Engineer: How does a small helical binder cover a site where exposed aromatic and aliphatic side chains lie among charged ones? Here an 89-residue minibinder faces the ATP-dependent Clp protease adapter protein ClpS from Candidatus Nitrosoglobus terrae.

The target is: MGWLMGKLYPDEGNKDIFAIGVAKPKIKPPSMYKVVMLNDDYTPMEFVVKILQTFFAMNLEQATRIMWQVHIEGQGICGVFTYEIAETKMAQVNEYSVNNQHPLKCILEKA

The starting binder is: SEEKKREYLEFGLKFFEMMLKERGAKRVSAELVKSFLETSEMAFKQLPPDMLIEFLERLLEKFGDKMSEEDIEEVVNAIKKLIEEAKKQ

Modelled complex:
């Protein structure tokens, strides 16, 4: 117990320096982004379901619910991700849609 | 609008047929129809009673020979429930 006598002394003066050197700064959680699919009057609903299954790993039941939401409410949330992942998902959908000559697109929205 | 509700009915029938083909289903069970109605609830809850009856009639016309009498009765009862809900709106 002799080596514990340093802890019994009042520790003044340099606590702030040691705390700064060892204390962890406040860690901000990463900002999350919604990938939002926008409705249009031209893209077939079957294509919408395929996109949701392919790029968002939805089963048929989940994709059908989101497809109806997009069609009826004008938009639907496909998923929530970190910025880099959300941007990649948006780009994949938008590029795939253009390559298949559909105006379907996604946008990002900060969650 | 009445035109949008007609669209929901037409697409609902088309999508159900596509779902059967993708599964390779040779029979149509009441459970499959009920599952479809549940996943399409946002659209079907907006249909007036006459369009819900039309959905049932066209479903049975096209697929009734692939359904048992018990399955047909279960589907009829499920549609009746939706009709009662539509009358409360």
């Amino acid at each position: 117990m002799g080596w514990l006598m340093g802890k019994l002394y009042p520790d003044e003066g340099n606590k702030d320096i040691f705390a700064i050197g060892v204390a962890k700064p406040k860690i901000k959680p990463p900002s999350m982004y919604k990938v939002v699919m926008l409705n249009d009057d031209y893209t077939p609903m079957e294509f919408v379901v395929k996109i949701l299954q392919t790029f968002f790993a939805m089963n048929l039941e989940q994709a059908t619910r989101i497809m109806w939401q997009v069609h009826i409410e004008g938009q639907g949330i496909c998923g929530v991700f970190t910025y880099e992942i959300a941007e990649t998902k948006m780009a994949q959908v938008n590029e795939y849609s253009v390559n298949n000559q559909h105006p379907l697109k996604c946008i990002l929205e900060k969650a | 609008s009445e035109e949008k509700k007609r669209e929901y009915l037409e697409f609902g029938l088309k999508f159900f047929e596509m779902m059967l083909k993708e599964r390779g289903a040779k029979r149509v069970s009441a459970e499959l129809v009920k599952s479809f109605l549940e996943t399409s609830e946002m659209a079907f809850k907006q249909l007036p009673p006459d369009m819900l009856i039309e959905f049932l009639e066209r479903l049975l016309e096209k697929f009734g020979d692939k359904m048992s009498e018990e399955d047909i009765e279960e589907v009829v009862n499920a549609i009746k429930k939706l009709i009662e809900e539509a009358k409360k709106q």

Analyst: It has to bury the greasy groups while leaving the charges with partners or water. All structures and binding effects here are computed predictions, not measurements. Each candidate is compared with the baseline, the best design so far.

Engineer: What does R23H do in binder helix 1?

Analyst: Predicted binding is essentially unchanged, so the baseline stays. Arginine forms a salt bridge with target E61, whereas histidine hardly reaches it, suggesting that the bridge is dispensable here.

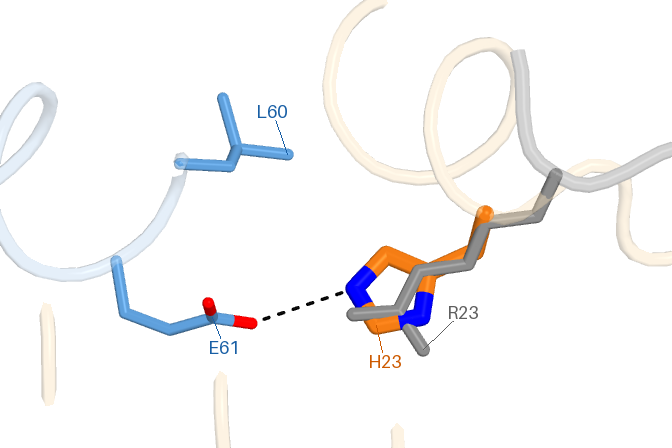
R23H is shown near target L60 and E61, with the old side chain gray, the new one orange and target residues blue. Throughout, dashed lines are the polar contacts of just the one model drawn; only those that persist from model to model count as bonds in the text.

Engineer: And Y8L/E22L/R23N/S40N, across helices 1 and 2?

Analyst: That brings a large predicted loss. In the baseline, binder Y8 rests against target W68, H71 and I72, E22 grazes target L60, R23 pairs with target E61, and S40 hydrogen-bonds to target W68. The candidate has no reliable placement, and no single replacement can be blamed.

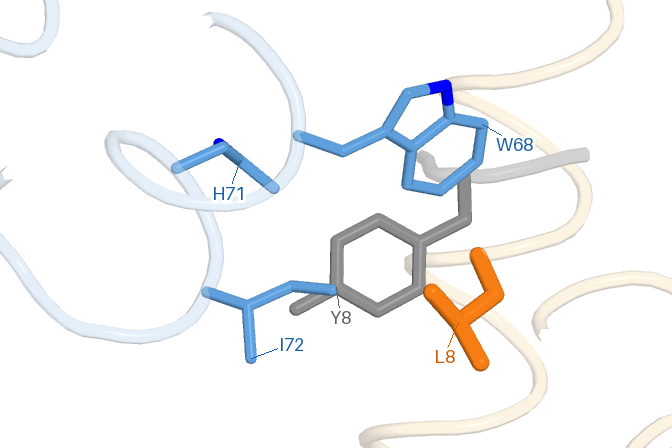
Y8L is shown beside target W68, H71 and I72.

Engineer: What about A43Q in helix 2?

Analyst: A large loss is predicted. Alanine sits against target W68, and glutamine may be too long for that space, though its contacts are uncertain.

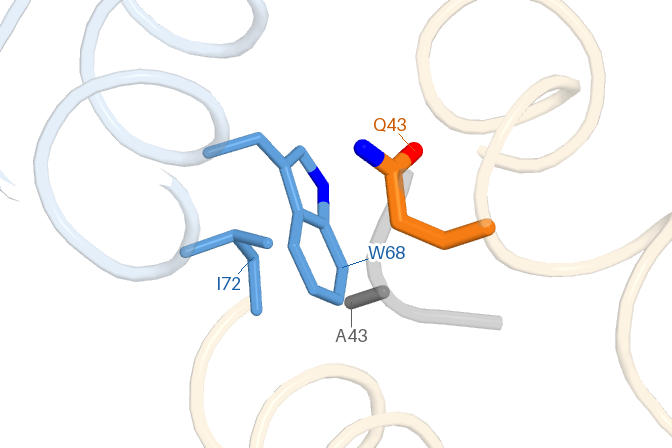
A43Q is shown with target W68 and I72.

Engineer: And A43E?

Analyst: It also gives a large predicted loss, with no dependable bound arrangement. Glutamate would bring both bulk and charge to where alanine's methyl group meets target W68.

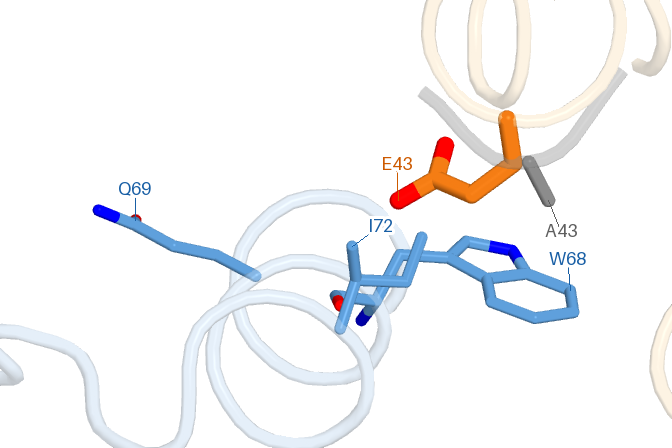
A43E is laid onto the earlier design's pose near target W68, Q69 and I72.

Engineer: How does K14H/R23E/M42Y/Q46Y fare, in helices 1 and 2?

Analyst: The predicted loss is large. It replaces binder K14 and R23, which form salt bridges with target E46 and E61. Tyrosines take over from M42, which lies against target Q69 and E73, and Q46, which skims target I72. Charge or crowding could be responsible, but there is no trustworthy pose to tell them apart.

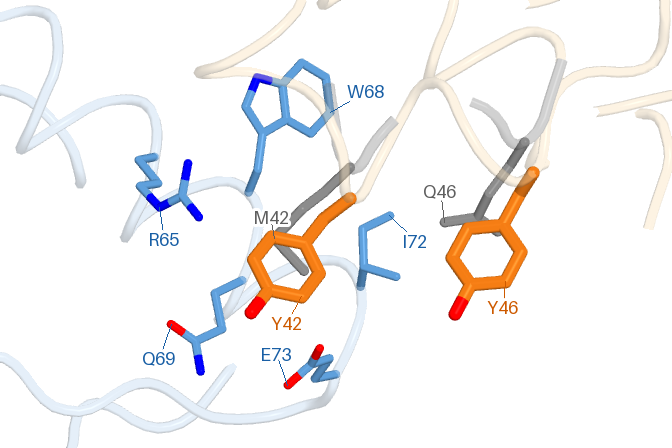
M42Y/Q46Y is shown with target R65, W68, Q69, I72 and E73.

Engineer: What happens with A43G?

Analyst: Another large predicted loss, and the placement is unresolved. Glycine removes the methyl group that meets target W68 and can loosen a helix. Taken with glutamine and glutamate, this suggests that the position needs a small, nonpolar side chain.

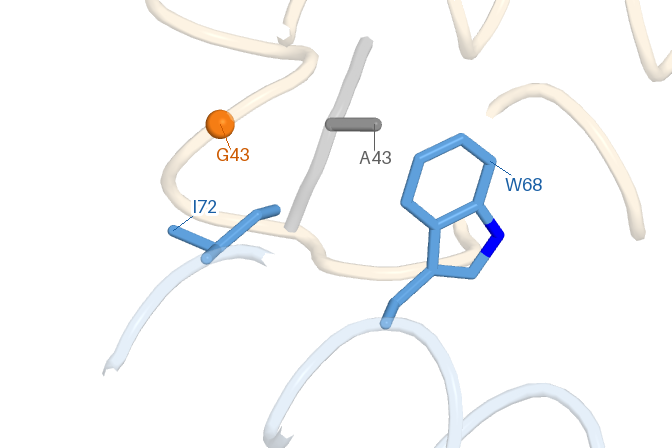
A43G is laid onto the earlier design's pose beside target W68 and I72.

Engineer: And M42L in helix 2?

Analyst: A large predicted gain makes this the baseline. Leucine keeps methionine's contacts with target Q69 and E73 and adds W68, so its branched shape may fit the ring better in this setting. Elsewhere, binder F15 trades target V49 for L60, which binder M19 leaves.

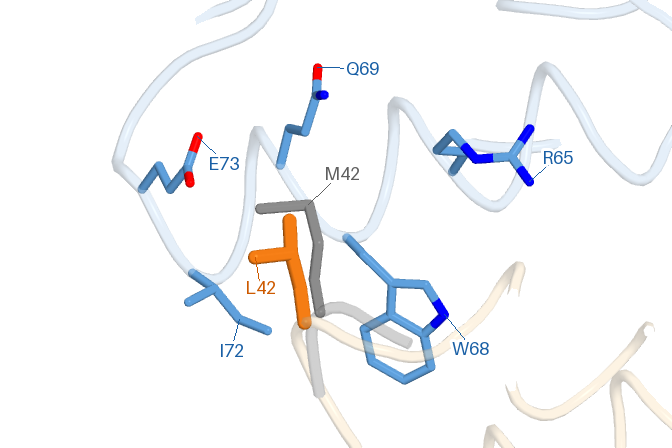
M42L is shown with target R65, W68, Q69, I72 and E73.

Engineer: What does R58E do in helix 3?

Analyst: The prediction hardly moves, and the replacement is dropped. Neither side chain keeps in touch with the target.

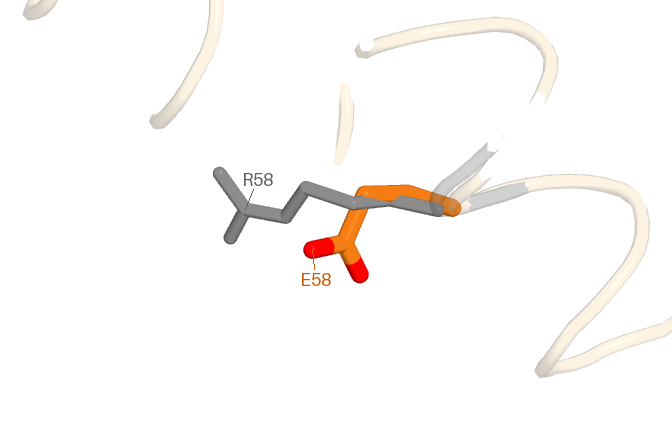
R58E is shown with no target residue close enough to draw.

Engineer: And E22A in helix 1?

Analyst: It produces a large predicted loss. The baseline's glutamate leans on target L60, despite the like charge of target E61 nearby, while alanine only brushes L60. Binder M18 also shifts from target L60 to E46, and binder M19 returns to L60. The longer side chain's packing may outweigh the repulsion.

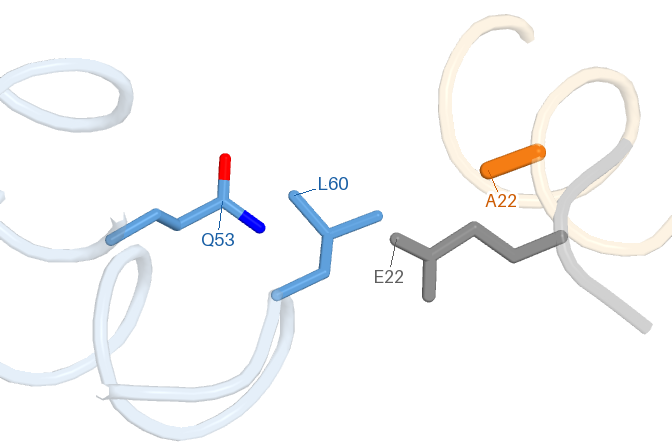
E22A is shown near target Q53 and L60.

Engineer: What about S40N alone, in helix 2?

Analyst: That is a predicted gain, and it is carried forward. Asparagine retains serine's hydrogen bond to target W68 but not its packing, and binder T39 loses target R65. These contacts don't explain the gain. Still, a replacement from a losing combination can evidently help in another background.

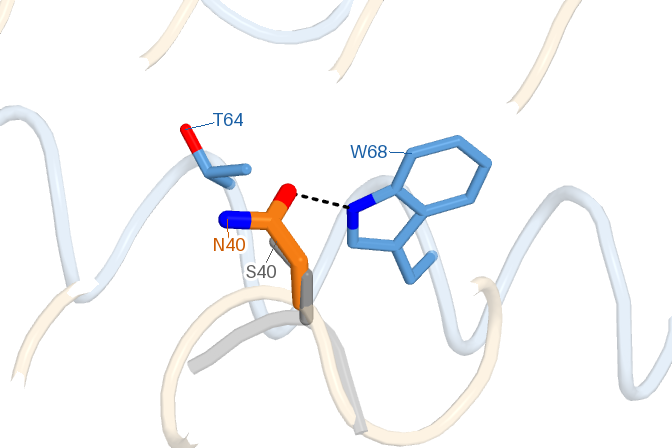
S40N is shown with target T64 and W68.

Engineer: How does R58E fare on this baseline?

Analyst: Predicted binding stays level, so arginine remains. Position 58 still makes no lasting target contact, although binder N40 now settles against target W68.

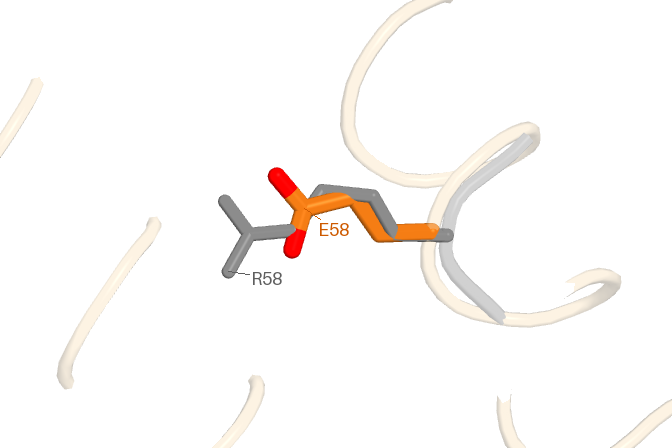
R58E is shown without any target residue in drawing range.

Engineer: And L37F in helix 2?

Analyst: It joins the baseline with a predicted gain. Neither residue steadily contacts the target, but binder M19 picks up target E61, T39 regains target R65, and L42 reaches target I72. The larger ring may act indirectly, by adjusting how the binder's helices sit.

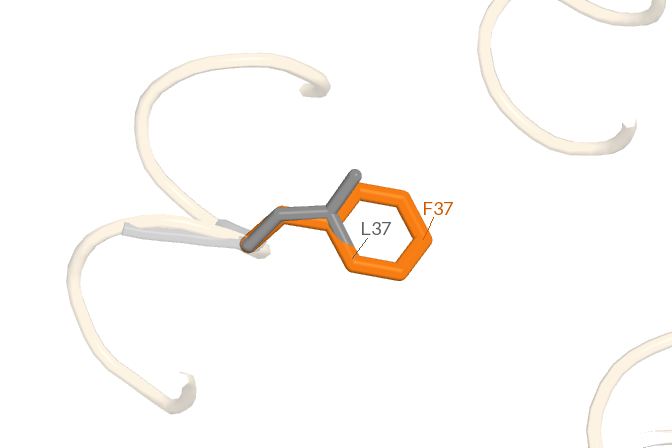
L37F is shown with no target residue near enough to include.

Engineer: What about L9M/G12A/F15V/L59F, in helices 1 and 3?

Analyst: Together they give a predicted gain, and all are kept. Binder positions 9 and 59 lack stable target contacts before and after, while A12 newly grazes target W68. Where F15 covers target L60, E61 and T64, valine keeps only T64. Binder F11 swaps target T64 for V49, M19 gains target L60, and T39 loses target R65. Helix 1 may seat better, but no individual replacement can take the credit.

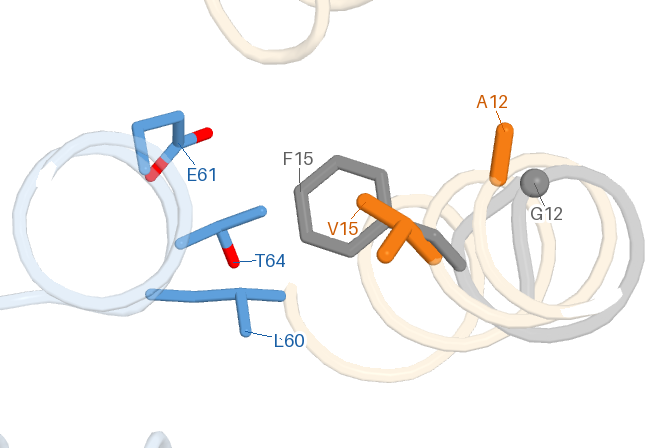
G12A/F15V is shown with target L60, E61 and T64.

Engineer: And N40M?

Analyst: No appreciable change is predicted, so asparagine stays. Methionine exchanges the hydrogen bond to target W68 for packing against it, which suggests that either interaction can serve.

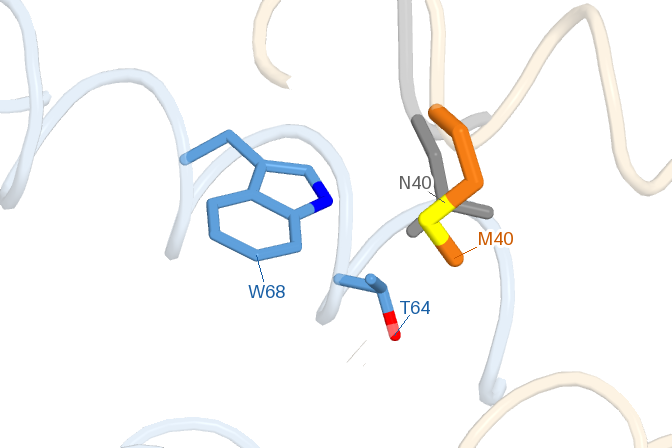
N40M is shown beside target T64 and W68.

Engineer: What does the reversal L42M do?

Analyst: It comes out about even in predicted binding, and leucine is retained. Leucine now touches target W68 and Q69, and methionine meets both, plus I72 and E73. Leucine's earlier advantage seems to depend on its surroundings, perhaps because methionine now reaches the tryptophan too.

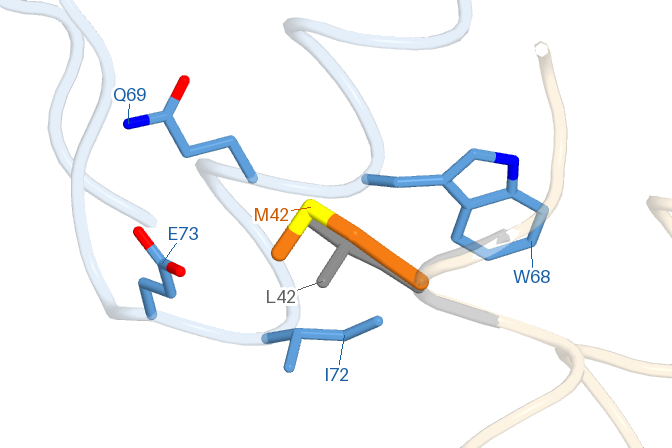
L42M is shown with target W68, Q69, I72 and E73.

Engineer: How about F11D in helix 1?

Analyst: The prediction is much the same, and the baseline holds. Phenylalanine spans target M45, E46, V49, M67 and W68, while aspartate keeps just M45 and W68. Binder K14, V15 and M18 all gain contact with target M45, which may offset putting a charge in this greasy patch.

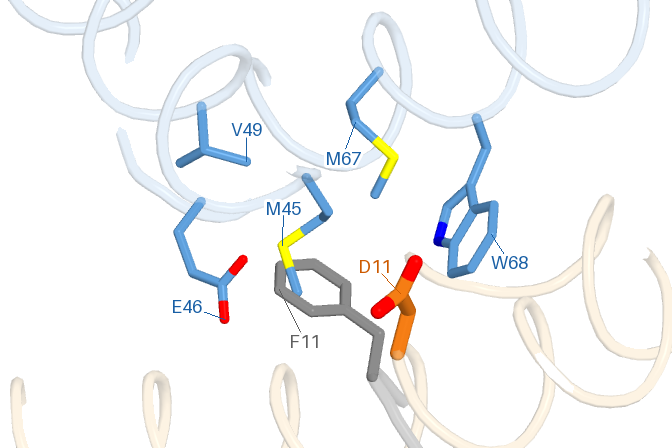
F11D is shown with target M45, E46, V49, M67 and W68.

Engineer: And S35N in helix 2?

Analyst: There is no clear predicted gain or loss, so serine stays. It scarcely meets target E61, whereas asparagine lies against it and forms a hydrogen bond. That bond may only repay the cost of displacing water.

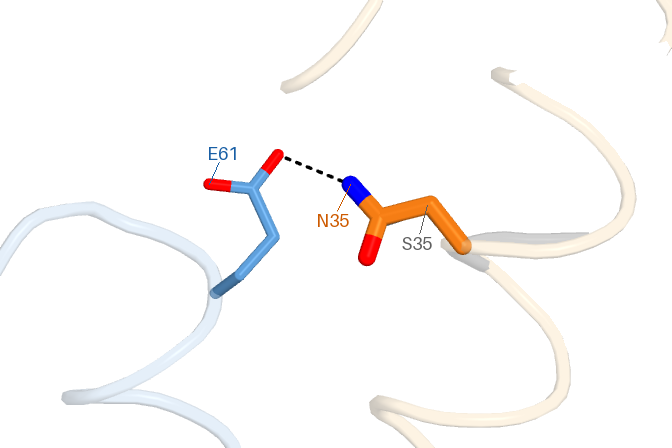
S35N is shown beside target E61.

Engineer: Which design comes out best overall?

Analyst: The one carrying L9M/G12A/F15V/L37F/S40N/M42L/L59F, with a large predicted gain over the start and a confidently modelled interface.

Its sequence is: SEEKKREYMEFALKVFEMMLKERGAKRVSAELVKSFFETNELAFKQLPPDMLIEFLERFLEKFGDKMSEEDIEEVVNAIKKLIEEAKKQ

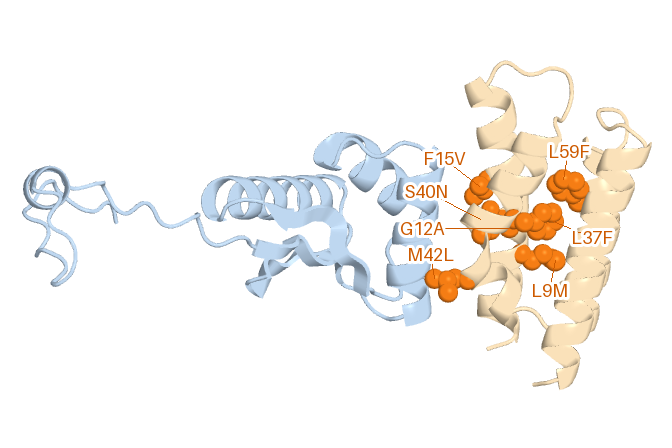
The final complex is shown with the target pale blue, the binder pale orange and side chains that differ from the start as orange spheres.

Engineer: So what does this target want from a binder?

Analyst: The predictions favor a close fit around target W68. On binder helix 2, that means alanine at 43, leucine at 42 (or methionine in the later background), and either a hydrogen-bonding asparagine or a packing methionine at 40. Phenylalanine at 37 appears to help indirectly. From helix 1, Y8 covers target M45, W68, H71 and I72, though its contribution is never isolated. Binder F11 also packs broadly, yet tolerates aspartate.

Around target L60, E61 and T64, the favored design places binder V15, M18, M19, E22 and T39, and position 22 seems to need enough length to reach target L60. Binder K4, K14 and R23 form salt bridges with target D41, E46 and E61, respectively, although the last looks optional.

The predictions argue against glutamine, glutamate or glycine at binder position 43, and against trimming binder E22 to alanine to relieve a charge conflict. Extra contacts alone are no guarantee of a predicted gain.